Mutational analysis of an antibody Fv designed against a Bacillaceae general stress protein

The target is a general stress protein from Bacillaceae, or possibly one domain of it. The binding site spans helices, strands and their connecting loops.

Target sequence: MAVIKELTTENEWNDMYRKSNEKKVYIFKHSTQCPISAEANEVYEKYVSNYTEDDAEFCLVKVIESRPVSNLIANDLEVTHHSPQLIIVEDESPSWCDTHRNITIESIKTALNEI

Starting Fv sequence: VH: QVQLQQSGPGLVKPSGTLSLTCAVSGASIFKMADYSWVRQSPGRGLEWIGGIDIRGRPHYSPSLKSRVTMSVDQPKNQFSLHLTSVTAADTAVYYCARDLFGFDYWGQGTLVTVSS VL: DIQLTQSPSSLSVSVGDRVTITCRASQAMYFDHAWYQQKPGKAPKLLLYAFDNLQSGVPSRFSGSGSGTDFTLTISSLQPEDFATYYCQHEDLLHFFGGGTKVEIK

This is the structural model for those sequences.
């Protein structure tokens, strides 16, 4: 059963950034104060809890509490910051990204050709 | 280094269409950054017109949405603004901007005057 | 629709003064907040993003704070190059700007 790892340091992000050369790395940017972000977080947790393969890393960054990490991710990937935001990283590049209520089980599965 | 270069006419007749283009160099438009158009006039200050999000979907200011469209020319790495049925109230300096952490790169600005 | 009200609309200040500019949203915001500096004839320049994060190259005398509906920009000790107009912004998919605050030499 896959688990979500919270990134709280720049070194943890740097490790995942490098790991994206071997596995897909999912980065969920979460705003703990935002109802829309809470909805998206429930979607992300449900997707991850049903994930059975060993070919991905699932991460979360709290955009207020871990602002330096959130900023570094946006700078390294050159993806406009949003919260909530889900980014799939492959080979140190974003391969898919969406935000807000566009983060759904169906949109994630469509991005990965699972449906 | 990212640079935004604007082009388009600076004079538009009333009831006509204002059209501007922003050429981006130093980054690809579809590298999942947002891009926007903003205008500035003495009477209204800074006003966001609309933008294209990281998925290429347009979003428009509610006050302008009936008159505005935006388009992307991906091969040329350009995006454009079209504002129809212009009046003197649309006279402003128009900027394009990249939105990564906020609007971190801006075009040089184009003064567009609506006059007969 | 969200409206941002900046106050004051203008300030007359001296070099070395502490400057505080406020921005009030018409409703509570859960999205990011930014501040811009603009000098005549130039495009706005991003100072702060995500409430209190300094953009690269911005001096540490600039700081931001706030939550809910009330946000502030502070210049701890005004320098000659800080005379400009300042704008607040709420941003996400839609963007809203404040009316601006002109900071002038006394």
């Amino acid at each position: 059963m896959a688990v979500i790892k919270e990134l709280t340091t720049e070194n943890e992000w740097n490790d995942m950034y490098r790991k994206s050369n071997e596995k897909k790395v999912y980065i969920f940017k979460h705003s703990t104060q935002c109802p829309i972000s809470a909805e998206a977080n429930e979607v992300y947790e449900k997707y991850v809890s049903n994930y059975t393969e060993d070919d991905a890393e699932f991460c979360l960054v709290k955009v207020i509490e871990s602002r330096p990490v959130s900023n570094l991710i946006a700078n390294d990937l050159e993806v406009t910051h949003h919260s909530p935001q889900l980014i799939i990283v492959e080979d140190e590049s974003p391969s898919w990204c969406d935000t807000h209520r566009n983060i759904t089980i169906e949109s994630i599965k469509t991005a990965l050709n699972e449906i | 280094q990212v640079q935004l270069q604007q082009s388009g006419p600076g004079l538009v007749k009333p009831s006509g269409t204002l059209s501007l283009t922003c050429a981006v160099s130093g980054a690809s438009i579809f590298k999942m950054a947002d891009y926007s158009w903003v205008r500035q006039s003495p009477g209204r200050g800074l006003e966001w017109i609309g933008g294209i999000d990281i998925r290429g979907r347009p979003h428009y200011s509610p006050s302008l949405k009936s008159r505005v469209t935006m388009s992307v020319d991906q091969p040329k790495n350009q995006f454009s603004l079209h504002l129809t049925s212009v009046t003197a109230a649309d006279t402003a300096v128009y900027y394009c901007a990249r939105d990564l952490f906020g609007f971190d790169y801006w075009g040089q600005g184009t003064l567009v005057t609506v006059s007969s | 629709d969200i409206q941002l009200t900046q106050s004051p609309s203008s300030l007359s200040v001296s070099v070395g003064d502490r400057v505080t500019i406020t921005c009030r949203a018409s409703q509570a915001m859960y999205f990011d907040h930014a501040w811009y500096q603009q000098k005549p004839g130039k495009a706005p320049k991003l100072l702060l993003y995500a409430f209190d994060n300094l953009q690269s190259g911005v001096p540490s005398r600039f700081s931001g704070s706030g939550s809910g509906t009330d946000f502030t920009l502070t210049i701890s000790s005004l320098q000659p190059e800080d005379f400009a107009t300042y704008y607040c912004q709420h941003e996400d998919l839609l963007h809203f700007f404040g009316g601006g605050t002109k900071v002038e030499i006394k």

Residues are numbered sequentially along each chain rather than by an antibody scheme. The prefixes H: and L: mark the binder's heavy and light chains, and residues without a prefix belong to the target. All structures and outcomes are computed predictions, and none has been tested experimentally. Each variant is built on and compared with the current lead, initially the starting Fv, and its mutations are kept only if it becomes the new lead.

1. H:R57H+L:Y30M alters H:R57 in CDR-H2, which forms a salt bridge with D98 and lies against N102, and L:Y30 in CDR-L1, which covers Q33, C34 and P35. Predicted affinity falls sharply. The complex cannot be modelled with confidence, so no new contacts can be assigned. Losing the charge pair with D98 is a plausible cause, although the two mutations are not separated here.

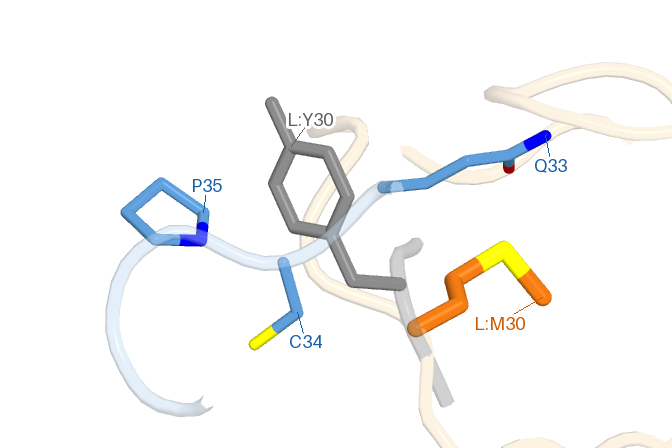
L:Y30M near Q33, C34 and P35, with the old side chain gray, the new one orange and target residues blue, as in all close-ups. Dashes in these pictures mark polar contacts in a single prediction; a bond that most other predictions lack is treated as absent in the text.

2. H:L100H changes a CDR-H3 leucine that rests against E78 and V79 and shares a main-chain hydrogen bond with H81. With this mutation the Fv is expected to bind far less strongly. No reliable binding pose emerges. A polar imidazole is probably a poor substitute for an aliphatic side chain beside V79.

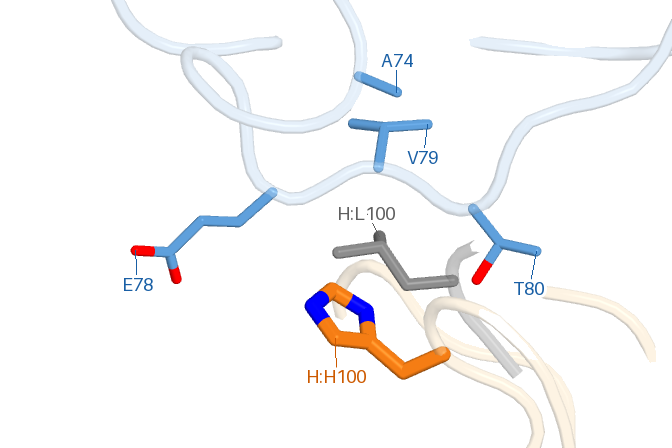
H:L100H with A74, E78, V79 and T80.

3. H:F101L replaces the next CDR-H3 residue, which lies on the helix bearing N71, A74 and N75. In predicted binding this variant outperforms the starting Fv, and it becomes the current lead. The leucine keeps N71 and A74 and touches H81 instead of N75. H:R98 gains a salt bridge with E78 and H:D99 settles against T80, while H:M32 loses contact with C97. The smaller side chain may let CDR-H3 seat more closely.

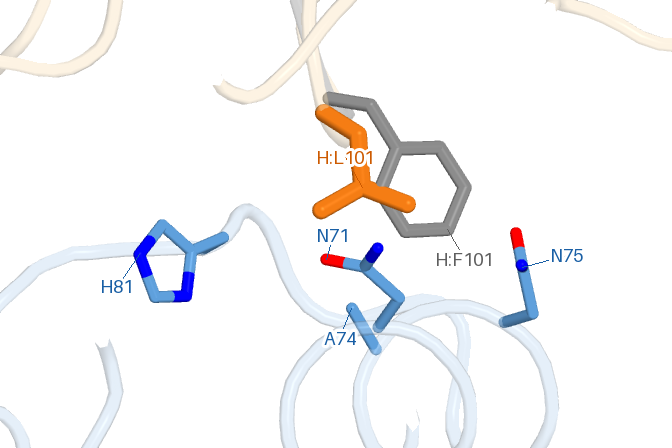
H:F101L with N71, A74, N75 and H81.

4. H:L100M+L:Y30K alters the leucine against E78 and V79 and the tyrosine that, in the current lead, contacts Q33 and C34. Predicted affinity drops steeply. The methionine preserves the leucine's contacts and adds T80, but the lysine only grazes S31 and Q33. H:M32 regains C97, and the H:R98 salt bridge disappears. Weaker packing at L:30 could contribute, but the loss cannot be assigned to either mutation.

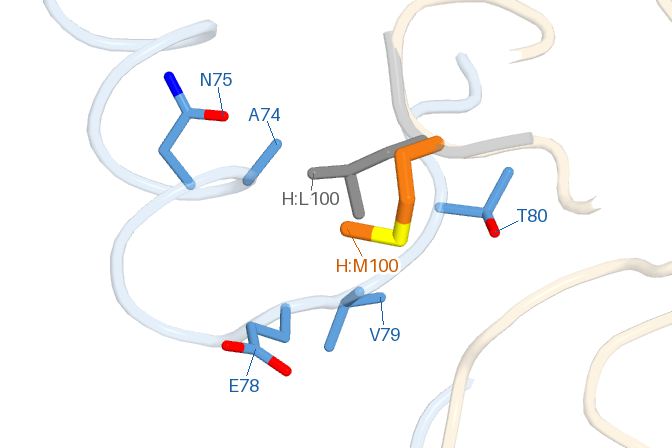
H:L100M with A74, N75, E78, V79 and T80.

5. H:R55I changes a CDR-H2 arginine that lies against D98. The mutated Fv is predicted to bind less strongly. The isoleucine makes only marginal contact with C97 and D98, and contacts from H:R98 to E78, L:Y49 to N71 and L:F51 to R67 are lost. A branched, nonpolar side chain probably suits this acidic strand edge poorly.

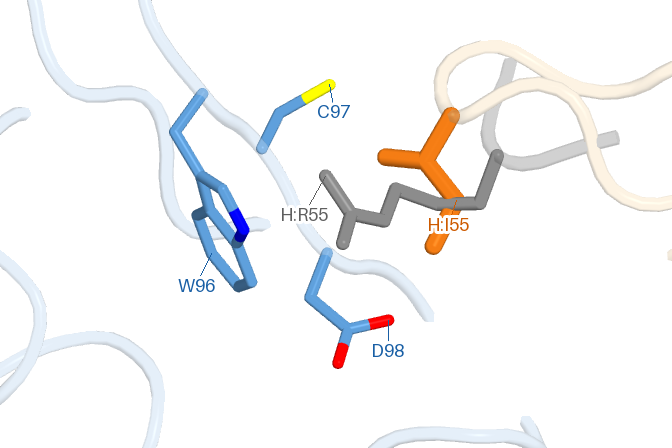
H:R55I beside W96, C97 and D98.

6. H:R55H substitutes histidine for the same arginine next to D98. Modelled binding roughly parallels that of the current lead, which is retained. The histidine forms a hydrogen bond to the backbone of C97. Together with variant 5, this suggests that a polar group able to donate a hydrogen bond can stand in for arginine here.

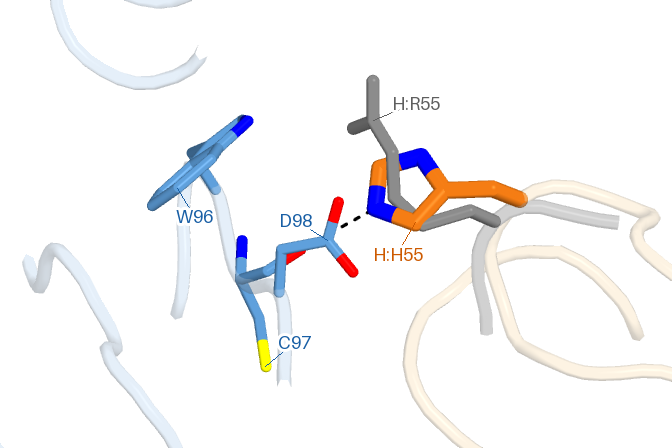
H:R55H beside W96, C97 and D98.

7. H:D34H+L:L93V alters H:D34 in CDR-H1, which contacts T80 and hydrogen-bonds to both T80 and H82, and L:L93 in CDR-L3, which lightly brushes H82 and H100. Predicted affinity goes down. The histidine holds T80 but not H82, and the valine only skims H100. L:D92 also loses its hydrogen bond to H82, while H:R98 releases E78 and L:F51 releases R67. Added packing by H:M32 and L:F31 does not compensate. The loss of acidic partners for H82 is a likely cause, though neither mutation is tested alone.

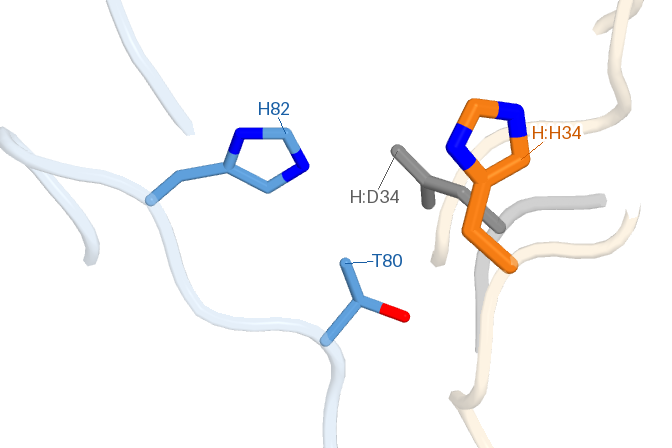
H:D34H with T80 and H82.

8. H:R55E+H:R57P replaces both CDR-H2 arginines, the first lying against D98 and the second paired with D98 and touching N102. The resulting Fv is expected to bind less strongly. The glutamate rests on C97, and the proline scarcely reaches N102. H:I54 loses C97 and L:D92 loses its bond to H82, although H:M32 gains C97 and L:L93 gains R101. Exchanging positive charges for a negative one beside D98 is probably unfavorable, and proline may also distort the loop.

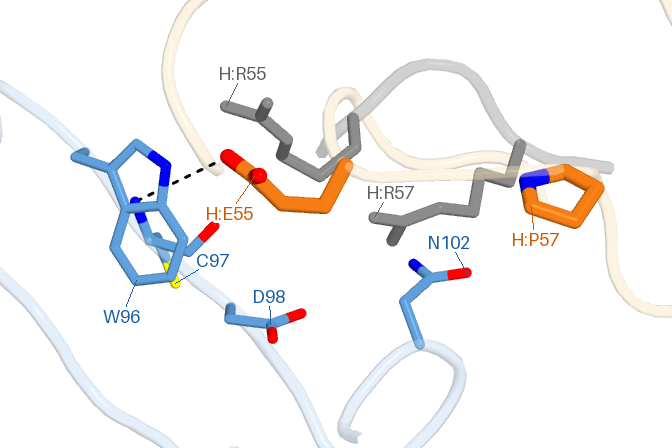
H:R55E+H:R57P with W96, C97, D98 and N102.

9. H:M32F+H:L100F alters two residues whose main chains hydrogen-bond to the target backbone, H:M32 at T80 and H:L100 at H81, with the leucine also touching E78 and V79. This variant underperforms the current lead in predicted binding. Both hydrogen bonds survive. H:F32 spreads over V79, P94, W96 and C97, and H:F100 adds A74, N75 and T80. However, H:R98 loses E78, H:D99 loses its packing against T80, and H:L101 loses N71. The added bulk may displace neighboring CDR-H3 residues, offsetting the wider contact.

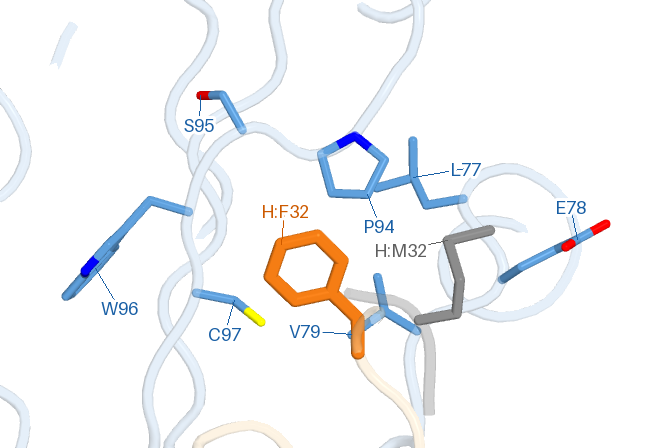
H:M32F with V79, P94, W96, C97 and neighboring target residues.

10. L:F51A removes a CDR-L2 aromatic ring that leans on R67. Predicted affinity stays about the same, and the lead is unchanged. The alanine has no persistent contact with the target, which suggests that the ring contributes little.

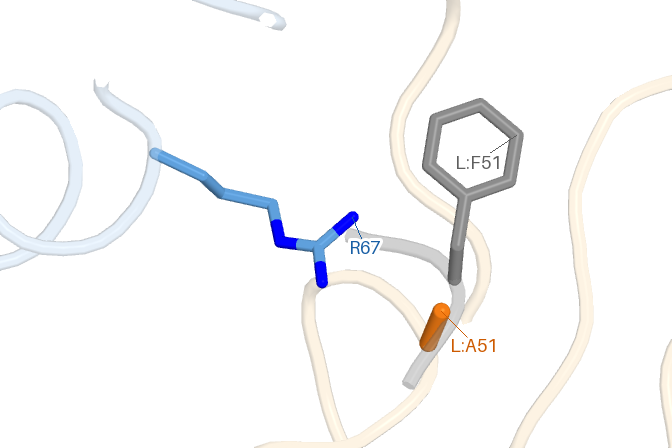
L:F51A near R67.

11. H:I54D changes a CDR-H2 isoleucine that sits against C97. With this mutation the Fv is predicted to bind less strongly. The aspartate makes no lasting contact, and H:R55 shifts from D98 to a hydrogen bond with the C97 backbone. A carboxylate is probably unsuited to nonpolar packing against cysteine, particularly with the acidic D98 nearby.

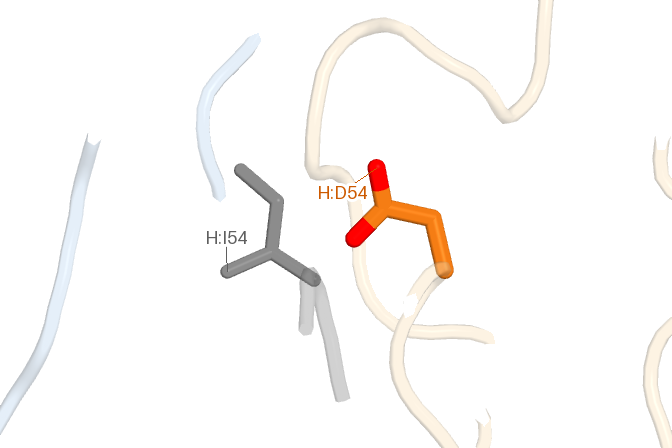
H:I54D, with the earlier binder superimposed on the new pose and no target residue near enough to be drawn.

12. H:R57K exchanges the arginine that pairs with D98 and touches N102 for another basic residue. Modelled binding falls far below that of the current lead. The lysine forms no stable contact with the target. Positive charge alone is evidently insufficient, and the reach and hydrogen-bonding geometry of the guanidinium group probably matter. The contacts do not explain why this loss exceeds that of variant 8, which also lacks the arginine.

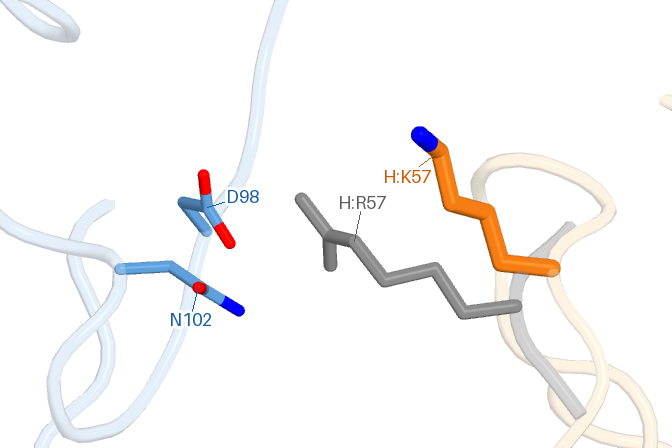
H:R57K with D98 and N102.

13. L:F51W enlarges the aromatic side chain that contacts R67. Predicted affinity is essentially unchanged, and the mutation is not kept. The tryptophan only brushes R67. Since alanine is equally tolerated, this position appears to be peripheral.

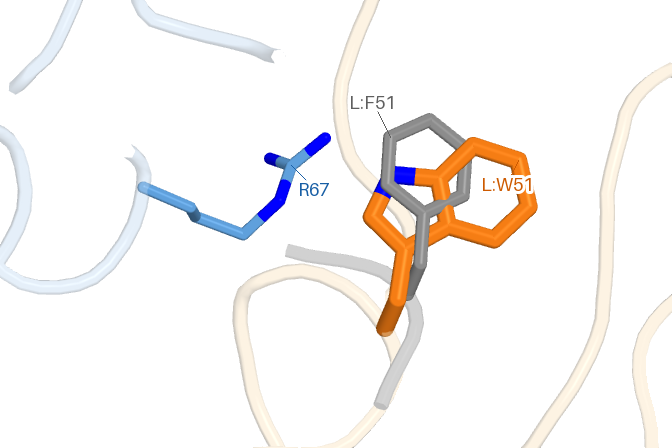
L:F51W near R67.

14. L:Y30H+L:Y49Q replaces the tyrosine against Q33 and C34 and a framework tyrosine against N71. The Fv is expected to bind about as strongly as the current lead, which stays in place. The histidine keeps Q33 but not C34, and the glutamine makes slight contact with N71. Neither tyrosine seems essential when replaced by these polar residues, although opposing effects could cancel.

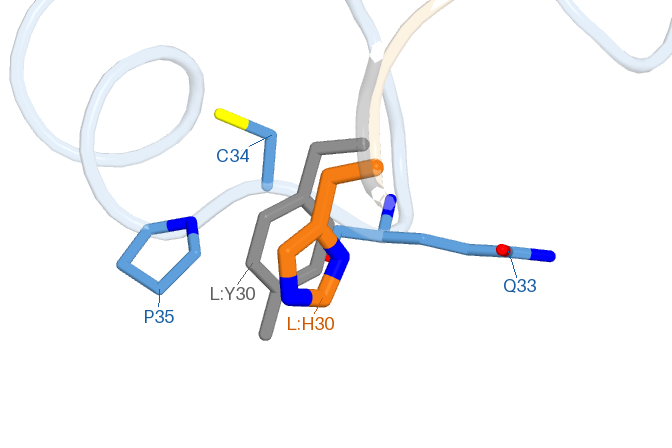
L:Y30H with Q33, C34 and P35.

15. H:L101W changes the leucine introduced in variant 3, which contacts N71, A74 and H81. The variant underperforms the current lead in predicted binding. Tryptophan keeps these contacts and adds S70, but the salt bridge between H:R98 and E78 is lost. That bridge is also absent with the original phenylalanine, suggesting that large rings here hinder the seating of CDR-H3.

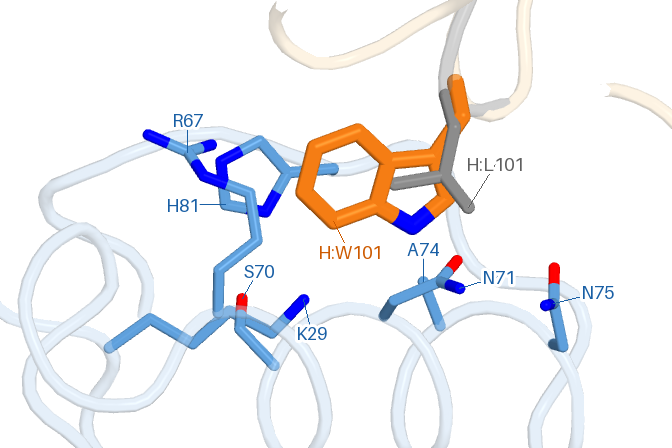
H:L101W with S70, N71, A74, H81 and surrounding target residues.

16. H:R98N removes the CDR-H3 arginine that forms the salt bridge with E78. Predicted affinity decreases. The asparagine has no sustained target contact, and a new contact between L:F31 and C34 does not make up the difference. The shorter, neutral side chain presumably leaves E78 without a partner.

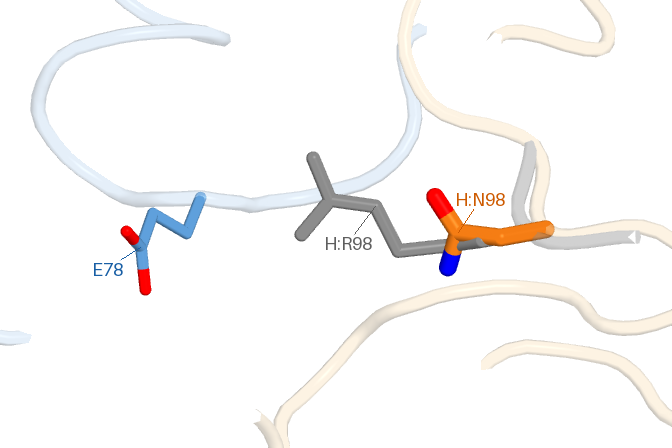
H:R98N near E78.

17. H:I54V+L:N53S shortens the isoleucine against C97 and a CDR-L2 asparagine that, in the current lead, only grazes R67 and N71. With both mutations the Fv is predicted to bind more strongly, and it becomes the new lead. The valine stays against C97, and the serine hydrogen-bonds to N71. The gain may come from this bond or from a better fit of valine, as the two are not tested separately.

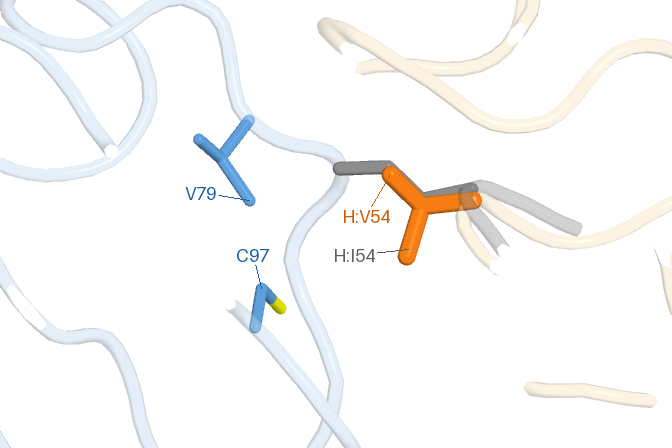
H:I54V with V79 and C97.

18. H:A33Q lengthens a CDR-H1 alanine that has only faint contact with E78 and T80. This variant outperforms the current lead in predicted binding and replaces it. The glutamine forms a hydrogen bond to the backbone of E78, probably because it can reach where alanine cannot. The H:R98 salt bridge is lost, so that pairing appears dispensable when E78 is engaged in another way.

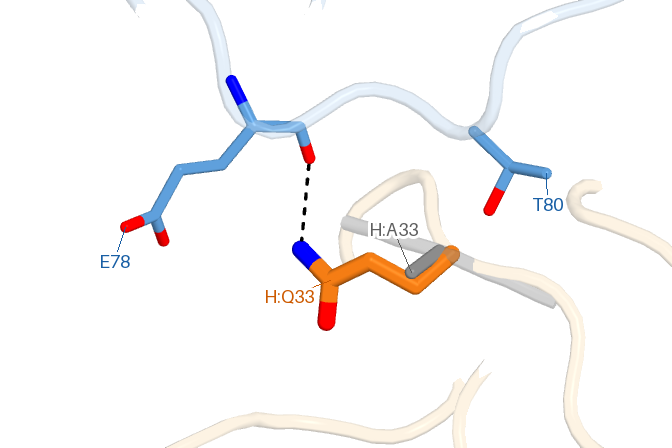
H:A33Q with E78 and T80.

The best design overall is variant 18, which carries H:A33Q+H:I54V+H:F101L+L:N53S. Its interface is modelled with confidence, and its predicted binding is far stronger than that of the starting Fv.

Final Fv sequence: VH: QVQLQQSGPGLVKPSGTLSLTCAVSGASIFKMQDYSWVRQSPGRGLEWIGGIDVRGRPHYSPSLKSRVTMSVDQPKNQFSLHLTSVTAADTAVYYCARDLLGFDYWGQGTLVTVSS VL: DIQLTQSPSSLSVSVGDRVTITCRASQAMYFDHAWYQQKPGKAPKLLLYAFDSLQSGVPSRFSGSGSGTDFTLTISSLQPEDFATYYCQHEDLLHFFGGGTKVEIK

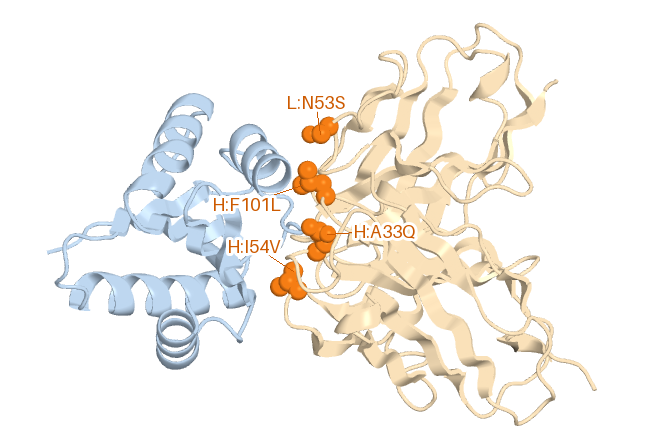
The final complex, with the target pale blue, the binder pale orange and side chains that differ from the start as orange spheres.

The predictions favor a binder centered on the target loop from E78 to H82. H:M32, H:D34, H:D99 and H:L100 hold this loop through hydrogen bonds involving the backbone, and glutamine at H:33 adds a bond to E78. The target's histidines appear to suit acidic partners, with H:D34 and L:D92 at H82, L:D92 at H100, and L:D32 at H81, where it also pairs with R67. Leucine is favored at H:101 and is best retained at H:100, as every variant replacing it fares worse. On the adjoining strand, the predictions favor arginine specifically at H:57 for D98, an aliphatic residue at H:54 for C97, and arginine or histidine at H:55. Serine at L:53 offers a hydrogen bond to N71, although its benefit is seen only together with H:I54V.

The changes to avoid, according to the predictions, are large rings at H:101, histidine at H:100, acidic residues in CDR-H2 near D98, isoleucine at H:55, lysine at H:57, and removal of H:R98 when E78 has no other polar partner. L:51 tolerates both small and large side chains, and elsewhere a wider contact surface does not by itself improve predicted binding.